# A nanobody against the molybdopterin synthase sulfur carrier subunit

A surface that mixes greasy side chains with charged ones poses a chemical problem: a binder must cover the former without stranding the latter away from water. The target here is the bacterial molybdopterin synthase sulfur carrier subunit, and the binder is a nanobody.

Target sequence: MDKTVHLQYFAILREQRGADRETLTTQAATLRDLYDALAREHGFTLTAAQVRPAVNEAVADWDRAIEDGDRIVFLPPVAGG

Starting nanobody: QVQLQESGGGLVQAGGSLRLSCAASGRTLSTYNVGWFRQAPGKEREFVATIIGDEGKRYYTDSVKGRFTISRDNAKNTVYLQMNSLKPDDTAVYYCAAVEPKGGYGIGPDDYDYWGQGTQVTVSS

Predicted structure:
Amino acid sequence: MDKTVHLQYFAILREQRGADRETLTTQAATLRDLYDALAREHGFTLTAAQVRPAVNEAVADWDRAIEDGDRIVFLPPVAGG
Amino acid sequence: QVQLQESGGGLVQAGGSLRLSCAASGRTLSTYNVGWFRQAPGKEREFVATIIGDEGKRYYTDSVKGRFTISRDNAKNTVYLQMNSLKPDDTAVYYCAAVEPKGGYGIGPDDYDYWGQGTQVTVSS
């Protein structure tokens, strides 16, 4: 169940994480579980409802299972309005 | 103000290829997020692909990943969608959209400020 994933952060998420990229091992089952854990750990202020996940350059559902080697991005909203 | 004009649509056989162009005027799009959306009859407008800001990261809807490629030519102020291995399910009006980034990267239609008029793509079986 351990999976190695490659994250890239943009915009406010990059600022809140304090890094552009990271590689980590996770037991999270879904993209939502991973995001929620990262948000708690690093203090992300955007909720999962405000963010769109993508894996391997394809937009994904939050319920998508995480696979070993996934390249994951969380895309913050363009307009906050 | 940004004006967008799509071109390159048409009728093509399944398995064929088309390249759509989105030419911009009024402002340079080199730092804009530019996306392609499509709308089939009776359906909501759906996201196809985006190219993000000046970093040029690209994201696709899952059903087109590996078949479609978005690209940008800043010298021509034009964004392209190369569509290979076309399927009848790709039949739709394709729209180009643009937005100046404001700290985020959207993929929904409401995230984009400027829209073209659309170009029809029809894929025959």

All structures and binding outcomes here are computer predictions, not measurements. Numbering runs sequentially along each chain, without an antibody scheme. Each mutant is built from and compared with the incumbent, the best design so far. Mutations are always in the binder, which starts without a reliable bound pose.

## The CDR2 face

Q: Good or bad for binding: p.Tyr59Asn, at a CDR2 position with no established contacts?

A: Bad, the prediction says. Neither design docks convincingly, so contacts cannot explain why.

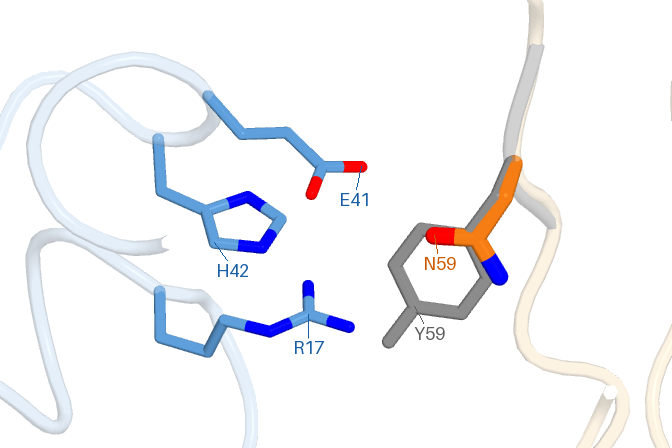
p.Tyr59Asn with target Arg17, Glu41 and His42, the old binder overlaid on the new pose (old side chain gray, new orange, target blue). Throughout, dashed lines are the polar contacts of just the one model drawn; a bond that most other predictions lack is treated as absent in the text.

Q: Does p.Lys57Tyr, also in the still unplaced CDR2, make the binder stick better?

A: Yes, predicted binding improves, and this becomes the incumbent. Tyr57 hydrogen-bonds to target Gln8 and lies against target Phe10. A ring with a hydroxyl plausibly suits this half-greasy, half-polar spot.

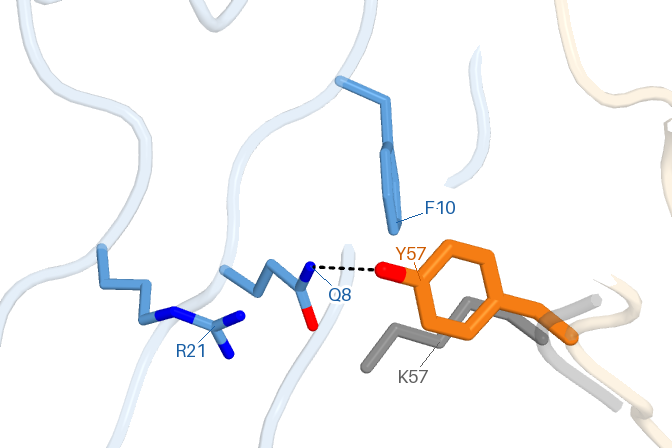
p.Lys57Tyr with target Gln8, Phe10 and Arg21.

Q: Tyr59 now covers target Ala54, Glu57, Val73 and Leu75. Does p.Tyr59Arg weaken binding?

A: Yes, it is predicted to be much weaker. No dependable pose remains, probably because a flexible, charged side chain serves this mostly hydrophobic patch poorly.

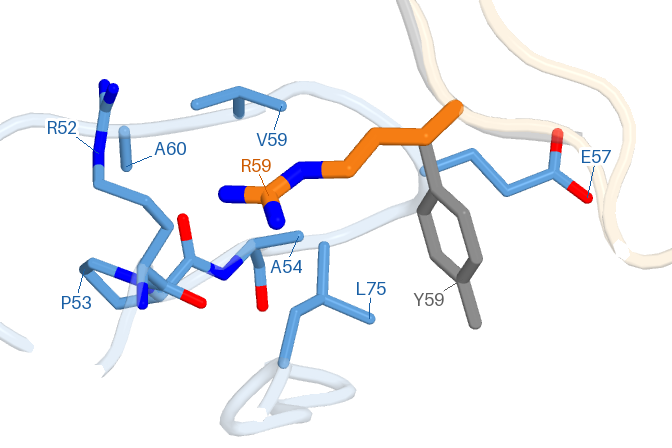
p.Tyr59Arg overlaid on the earlier pose, with target Ala54, Glu57 and Leu75.

Q: Tyr57 meets target Gln8 and Phe10, while in CDR3 Gly103 grazes target Ala11 and Ile12, and Gly106 grazes target Pro76 and Val78. Is p.Tyr57Phe/p.Gly103Phe/p.Gly106Phe good or bad?

A: Very bad in the model, and the pose becomes uncertain. The lost hydroxyl or either ring replacing a glycine could be responsible.

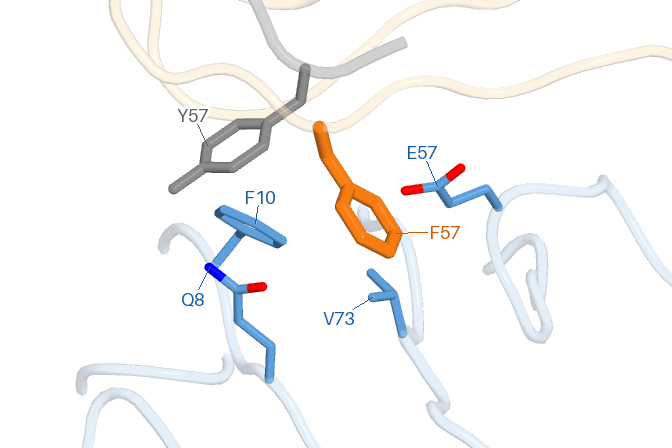
The p.Tyr57Phe mutation with target Gln8, Phe10, Glu57 and Val73.

Q: Ile52 in CDR2 has no consistent partner. Would p.Ile52Leu improve the grip?

A: Yes, greatly by prediction, making a new incumbent. Leu52 reaches target Phe10, perhaps because its branch sits farther from the backbone. Binder Glu55 gains a salt bridge to target Arg14, Tyr105 meets target Ala11, and Tyr57 trades its hydrogen bond for contact with target Val73. Binder Tyr59 lets go of target Ala54 and Glu57.

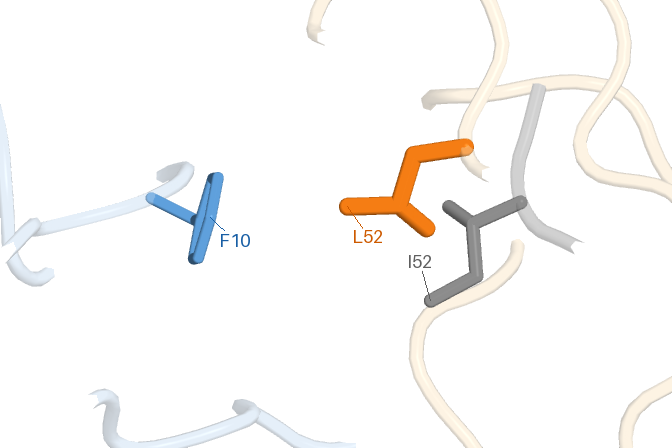
p.Ile52Leu with target Phe10.

Q: Asp54 in CDR2 makes no lasting contact. Does p.Asp54Glu make a weaker binder?

A: Yes, weaker as computed. Glu54 finds no partner either, and binder Tyr105 loses target Ala11. The contacts offer no direct explanation.

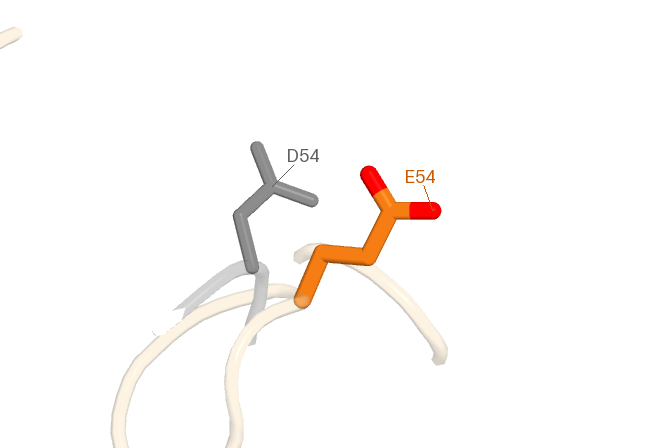
p.Asp54Glu, with no target residue close enough to draw.

Q: Arg58 in CDR2 only brushes target Glu57. Is p.Arg58Thr helpful or harmful?

A: Very harmful to predicted binding. Thr58 brushes the same residue, and binder Tyr105 loses target Ala11. Arginine may supply longer-range attraction to the glutamate, though the contacts do not establish this.

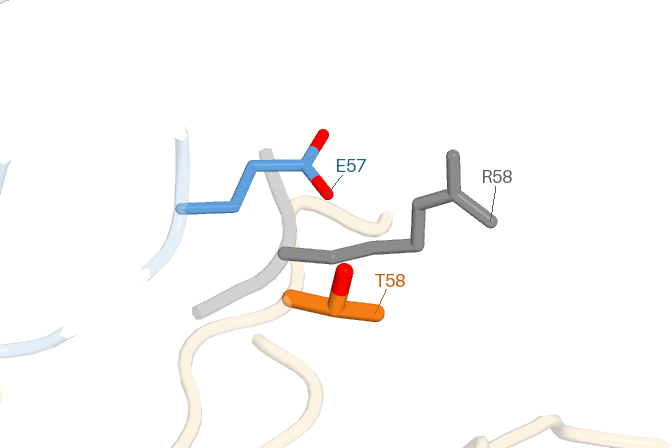
p.Arg58Thr with target Glu57.

## CDR3 and the neighbouring CDR2 loop

Q: Gly106 skims target Val78. Does p.Gly106Asp tighten binding?

A: No, modelled binding is much worse. Asp106 forms a salt bridge with target Arg52, and binder Asp54 takes over target Arg14 from Glu55. But binder Tyr105 loses target Ala11 and Pro76, suggesting that a side chain at 106 disturbs the loop's fit.

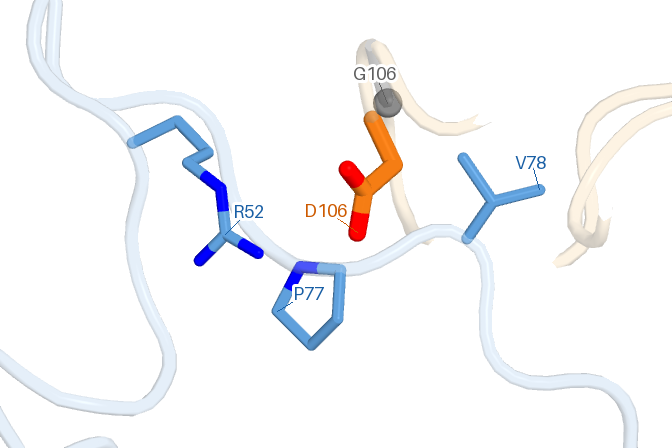
p.Gly106Asp with target Arg52, Pro77 and Val78.

Q: In CDR3, Lys102 grazes target Ala79, and Tyr105 rests on target Phe10, Ala11, Leu75 and Pro76. Does p.Lys102Leu/p.Tyr105Asp loosen the hold?

A: Yes, sharply in the prediction. Leu102 has no stable contact, Asp105 scarcely reaches target Leu75 and Pro76, and binder Asp111 stops packing against target Val78. A small acid on a greasy patch is a likely cause, though the mutations are not separated.

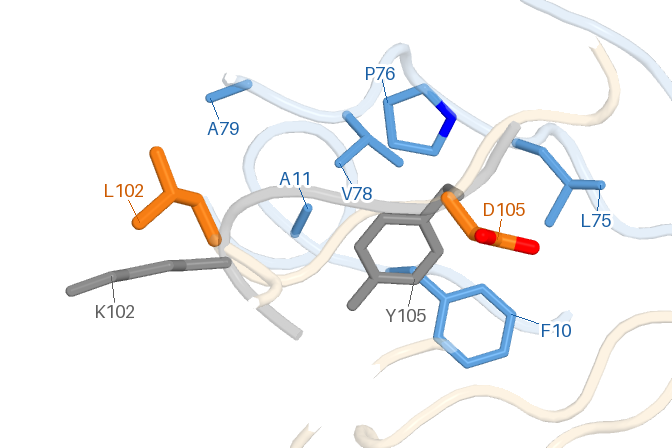
p.Lys102Leu/p.Tyr105Asp with target Phe10, Ala11, Leu75, Pro76 and Ala79.

Q: Leu52 in CDR2 leans on target Phe10. Is p.Leu52Phe good or bad?

A: Very bad, as modelled, with no credible pose. Since leucine also beats isoleucine, this spot probably selects for shape as well as greasiness.

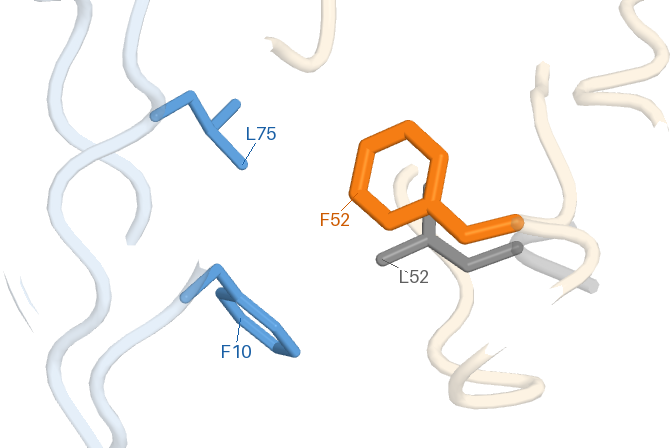
p.Leu52Phe with target Phe10 and Leu75.

Q: Lys102 skims target Ala79, Tyr105 covers the target's Phe10 patch, and Ile107 in CDR3 touches target Arg52 and Val59. Does p.Lys102Met/p.Tyr105Asp/p.Ile107Met stick better?

A: No, it is expected to bind much worse, and its placement is unreliable. Asp105 is again a suspect, but either methionine could contribute.

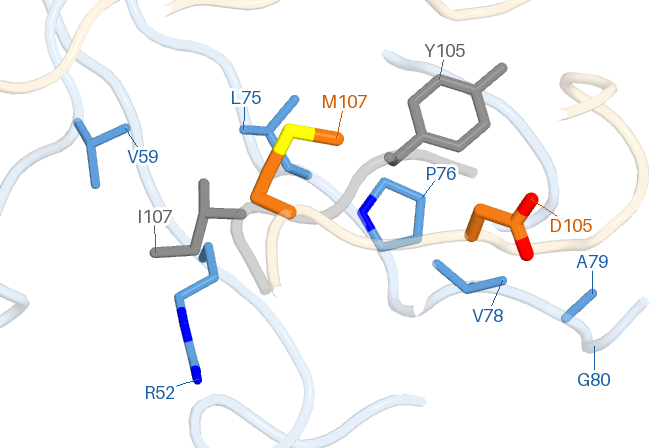
The p.Tyr105Asp and p.Ile107Met mutations overlaid on the earlier pose, with target Arg52, Val59, Leu75 and Pro76.

Q: Tyr57 now contacts target Phe10, Glu57 and Val73. Does the reversion p.Tyr57Lys weaken binding?

A: Yes, predicted binding weakens. Lys57 sits near the like-charged target Arg21, and binder Glu55 loses its bridge to target Arg14. Repulsion and lost ring packing may outweigh the contacts binder Tyr59 gains.

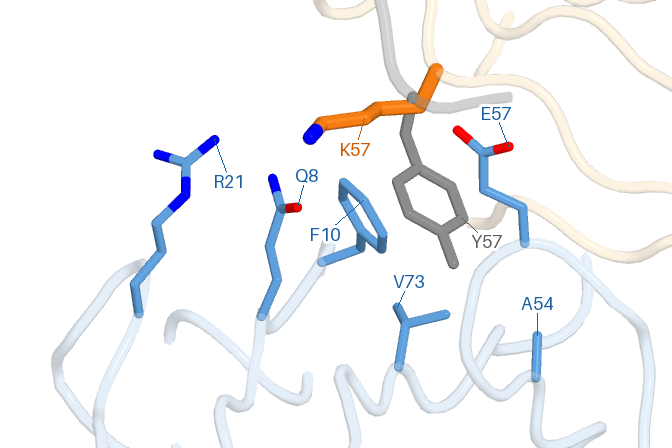
p.Tyr57Lys with target Gln8, Phe10 and Arg21.

Q: Gly104 in CDR3 lightly touches target Val78. Is p.Gly104Tyr a gain or a loss?

A: A large predicted loss. Tyr104 settles against target Pro77 and binder Tyr57 reaches target Leu75, but binder Tyr105 leaves target Ala11. The loop may need glycine's flexibility here.

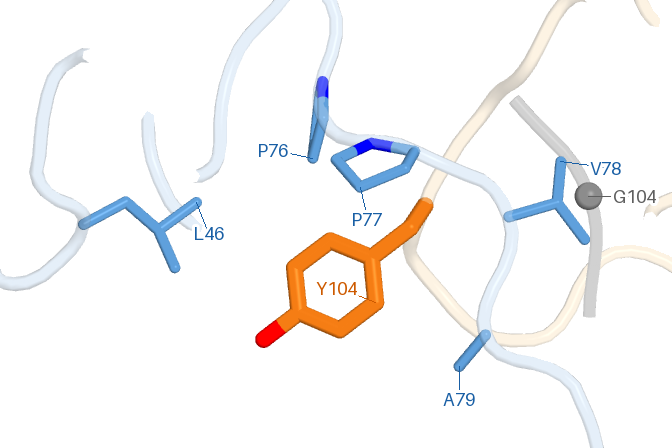
p.Gly104Tyr, the old binder overlaid on the new pose, with target Pro76, Pro77 and Val78.

## The target's first strand and C-terminal tail

Q: Gly53 in CDR2 has no regular partner, Tyr57 contacts target Phe10, Glu57 and Val73, and Gly103 grazes target Val78 and Ala79. Does p.Gly53Ala/p.Tyr57Lys/p.Gly103Arg improve binding?

A: Yes, in the model, and it becomes the incumbent. Arg103 lies along target Val78 and hydrogen-bonds to the backbone of target Ala79, including through its own backbone. Lys57 bonds to target Gln8 but remains near target Arg21, while Ala53 has no steady contact. Since Lys57 alone was unfavorable, the other mutations probably compensate, perhaps through the hold on the tail.

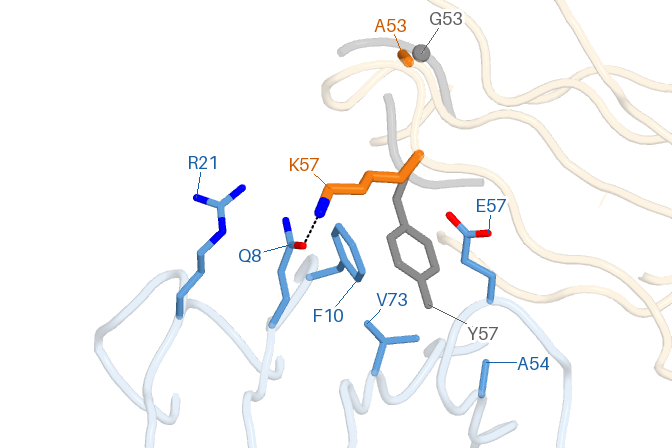
The p.Gly53Ala and p.Tyr57Lys mutations with target Gln8, Phe10 and Arg21.

Q: Glu55 in CDR2 now pairs with target Arg21, while in CDR3 Arg103 holds target Val78 and Ala79, and Asp111 packs against target Val78 and bonds to its backbone. Does p.Glu55Thr/p.Arg103Lys/p.Asp111Glu make a weaker binder?

A: Yes, much weaker by prediction, without a trustworthy pose. One mutation removes a salt bridge's charge, and two keep their charge but alter hydrogen-bond geometry. Any could matter.

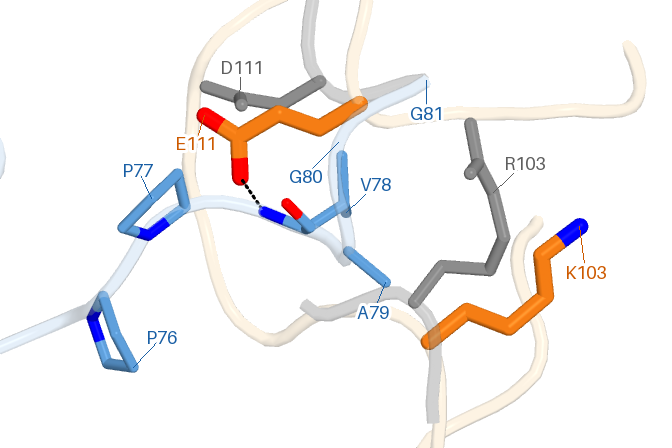
The p.Arg103Lys and p.Asp111Glu mutations with target Pro77, Val78 and Ala79.

Q: Asp54 now touches target Phe10, and Lys57 bonds to target Gln8 beside Arg21. Good or bad: p.Asp54Glu/p.Lys57Asn?

A: Good, the model says, and this is the new incumbent. Glu54 has no persistent contact, while Asn57 keeps the hydrogen bond without the like-charge pairing. That relief is a plausible reason, although Asn57 is never tried alone.

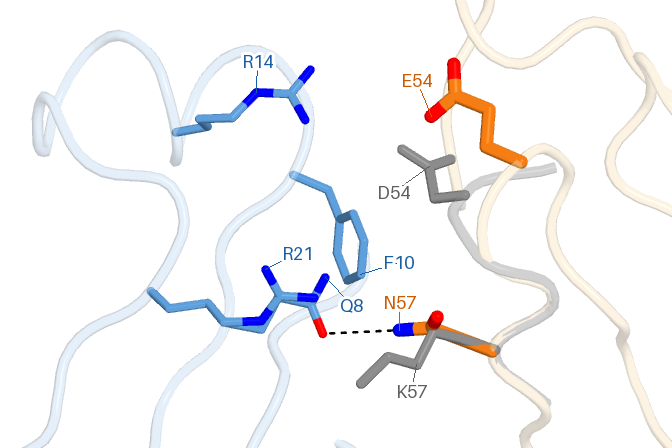
p.Asp54Glu/p.Lys57Asn with target Gln8, Phe10, Arg14 and Arg21.

Q: Tyr105 covers target Phe10, Ala11 and Pro76, sharing a backbone hydrogen bond with the proline, and Ile107 touches target Arg52 and Val59. Does p.Tyr105Phe/p.Ile107Val stick better?

A: No, computed binding is much worse. Phe105 swaps target Ala11 for Leu75, Val107 loses target Val59, and binder residues 105 and 106 both lose their backbone bonds to target Pro76. Either trim might unseat the loop.

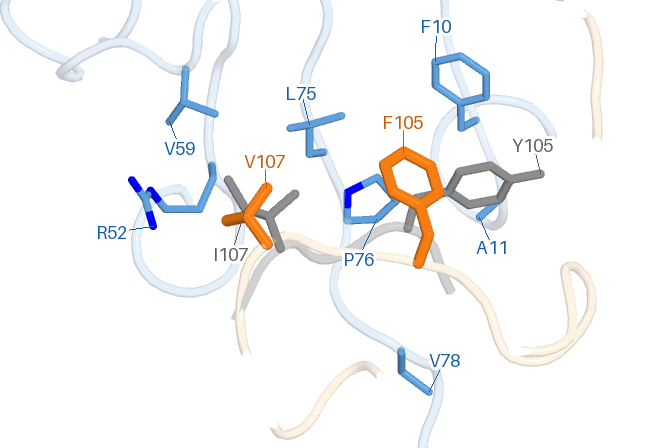
p.Tyr105Phe/p.Ile107Val with target Phe10, Ala11, Arg52, Val59 and Pro76.

## What the target wants

The best design carries p.Ile52Leu/p.Gly53Ala/p.Asp54Glu/p.Lys57Asn/p.Gly103Arg. It docks confidently and is predicted to bind far better than the start.

Final nanobody: QVQLQESGGGLVQAGGSLRLSCAASGRTLSTYNVGWFRQAPGKEREFVATILAEEGNRYYTDSVKGRFTISRDNAKNTVYLQMNSLKPDDTAVYYCAAVEPKRGYGIGPDDYDYWGQGTQVTVSS

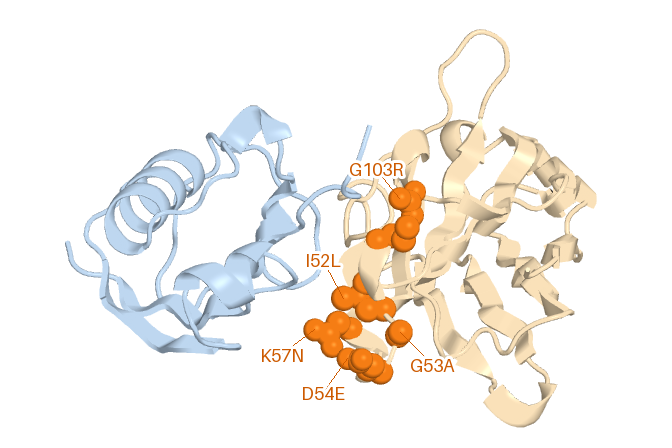
The final complex, target pale blue and binder pale orange, with side chains that differ from the start as orange spheres.

The predictions favor hydrophobic cover from binder Leu52 and Tyr105 around target Phe10, Tyr59 over target Ala54 and Val73, and Ile107 against target Val59. At the rim, they favor keeping binder Arg58, an acid at 55 for target Arg21, and a neutral hydrogen-bonding side chain at 57 for target Gln8.

Backbone bonds matter in the modelled complex too. Binder Arg103, Tyr105, Gly106 and Asp111 hold the target's tail from Pro76 to Ala79. In the framework, Tyr60 pairs with the backbone of target Glu57 and Val59, flanked by packing from binder Phe47 and Lys65.

The predictions disfavor charge in place of binder Tyr59 or Tyr105, a ring at 52, replacing Gly104 or Gly106, and trimming Tyr105 and Ile107 together. They tolerate lysine at 57 when other changes compensate. A new contact, even a salt bridge, can accompany weaker predicted binding when its neighbours lose their hold.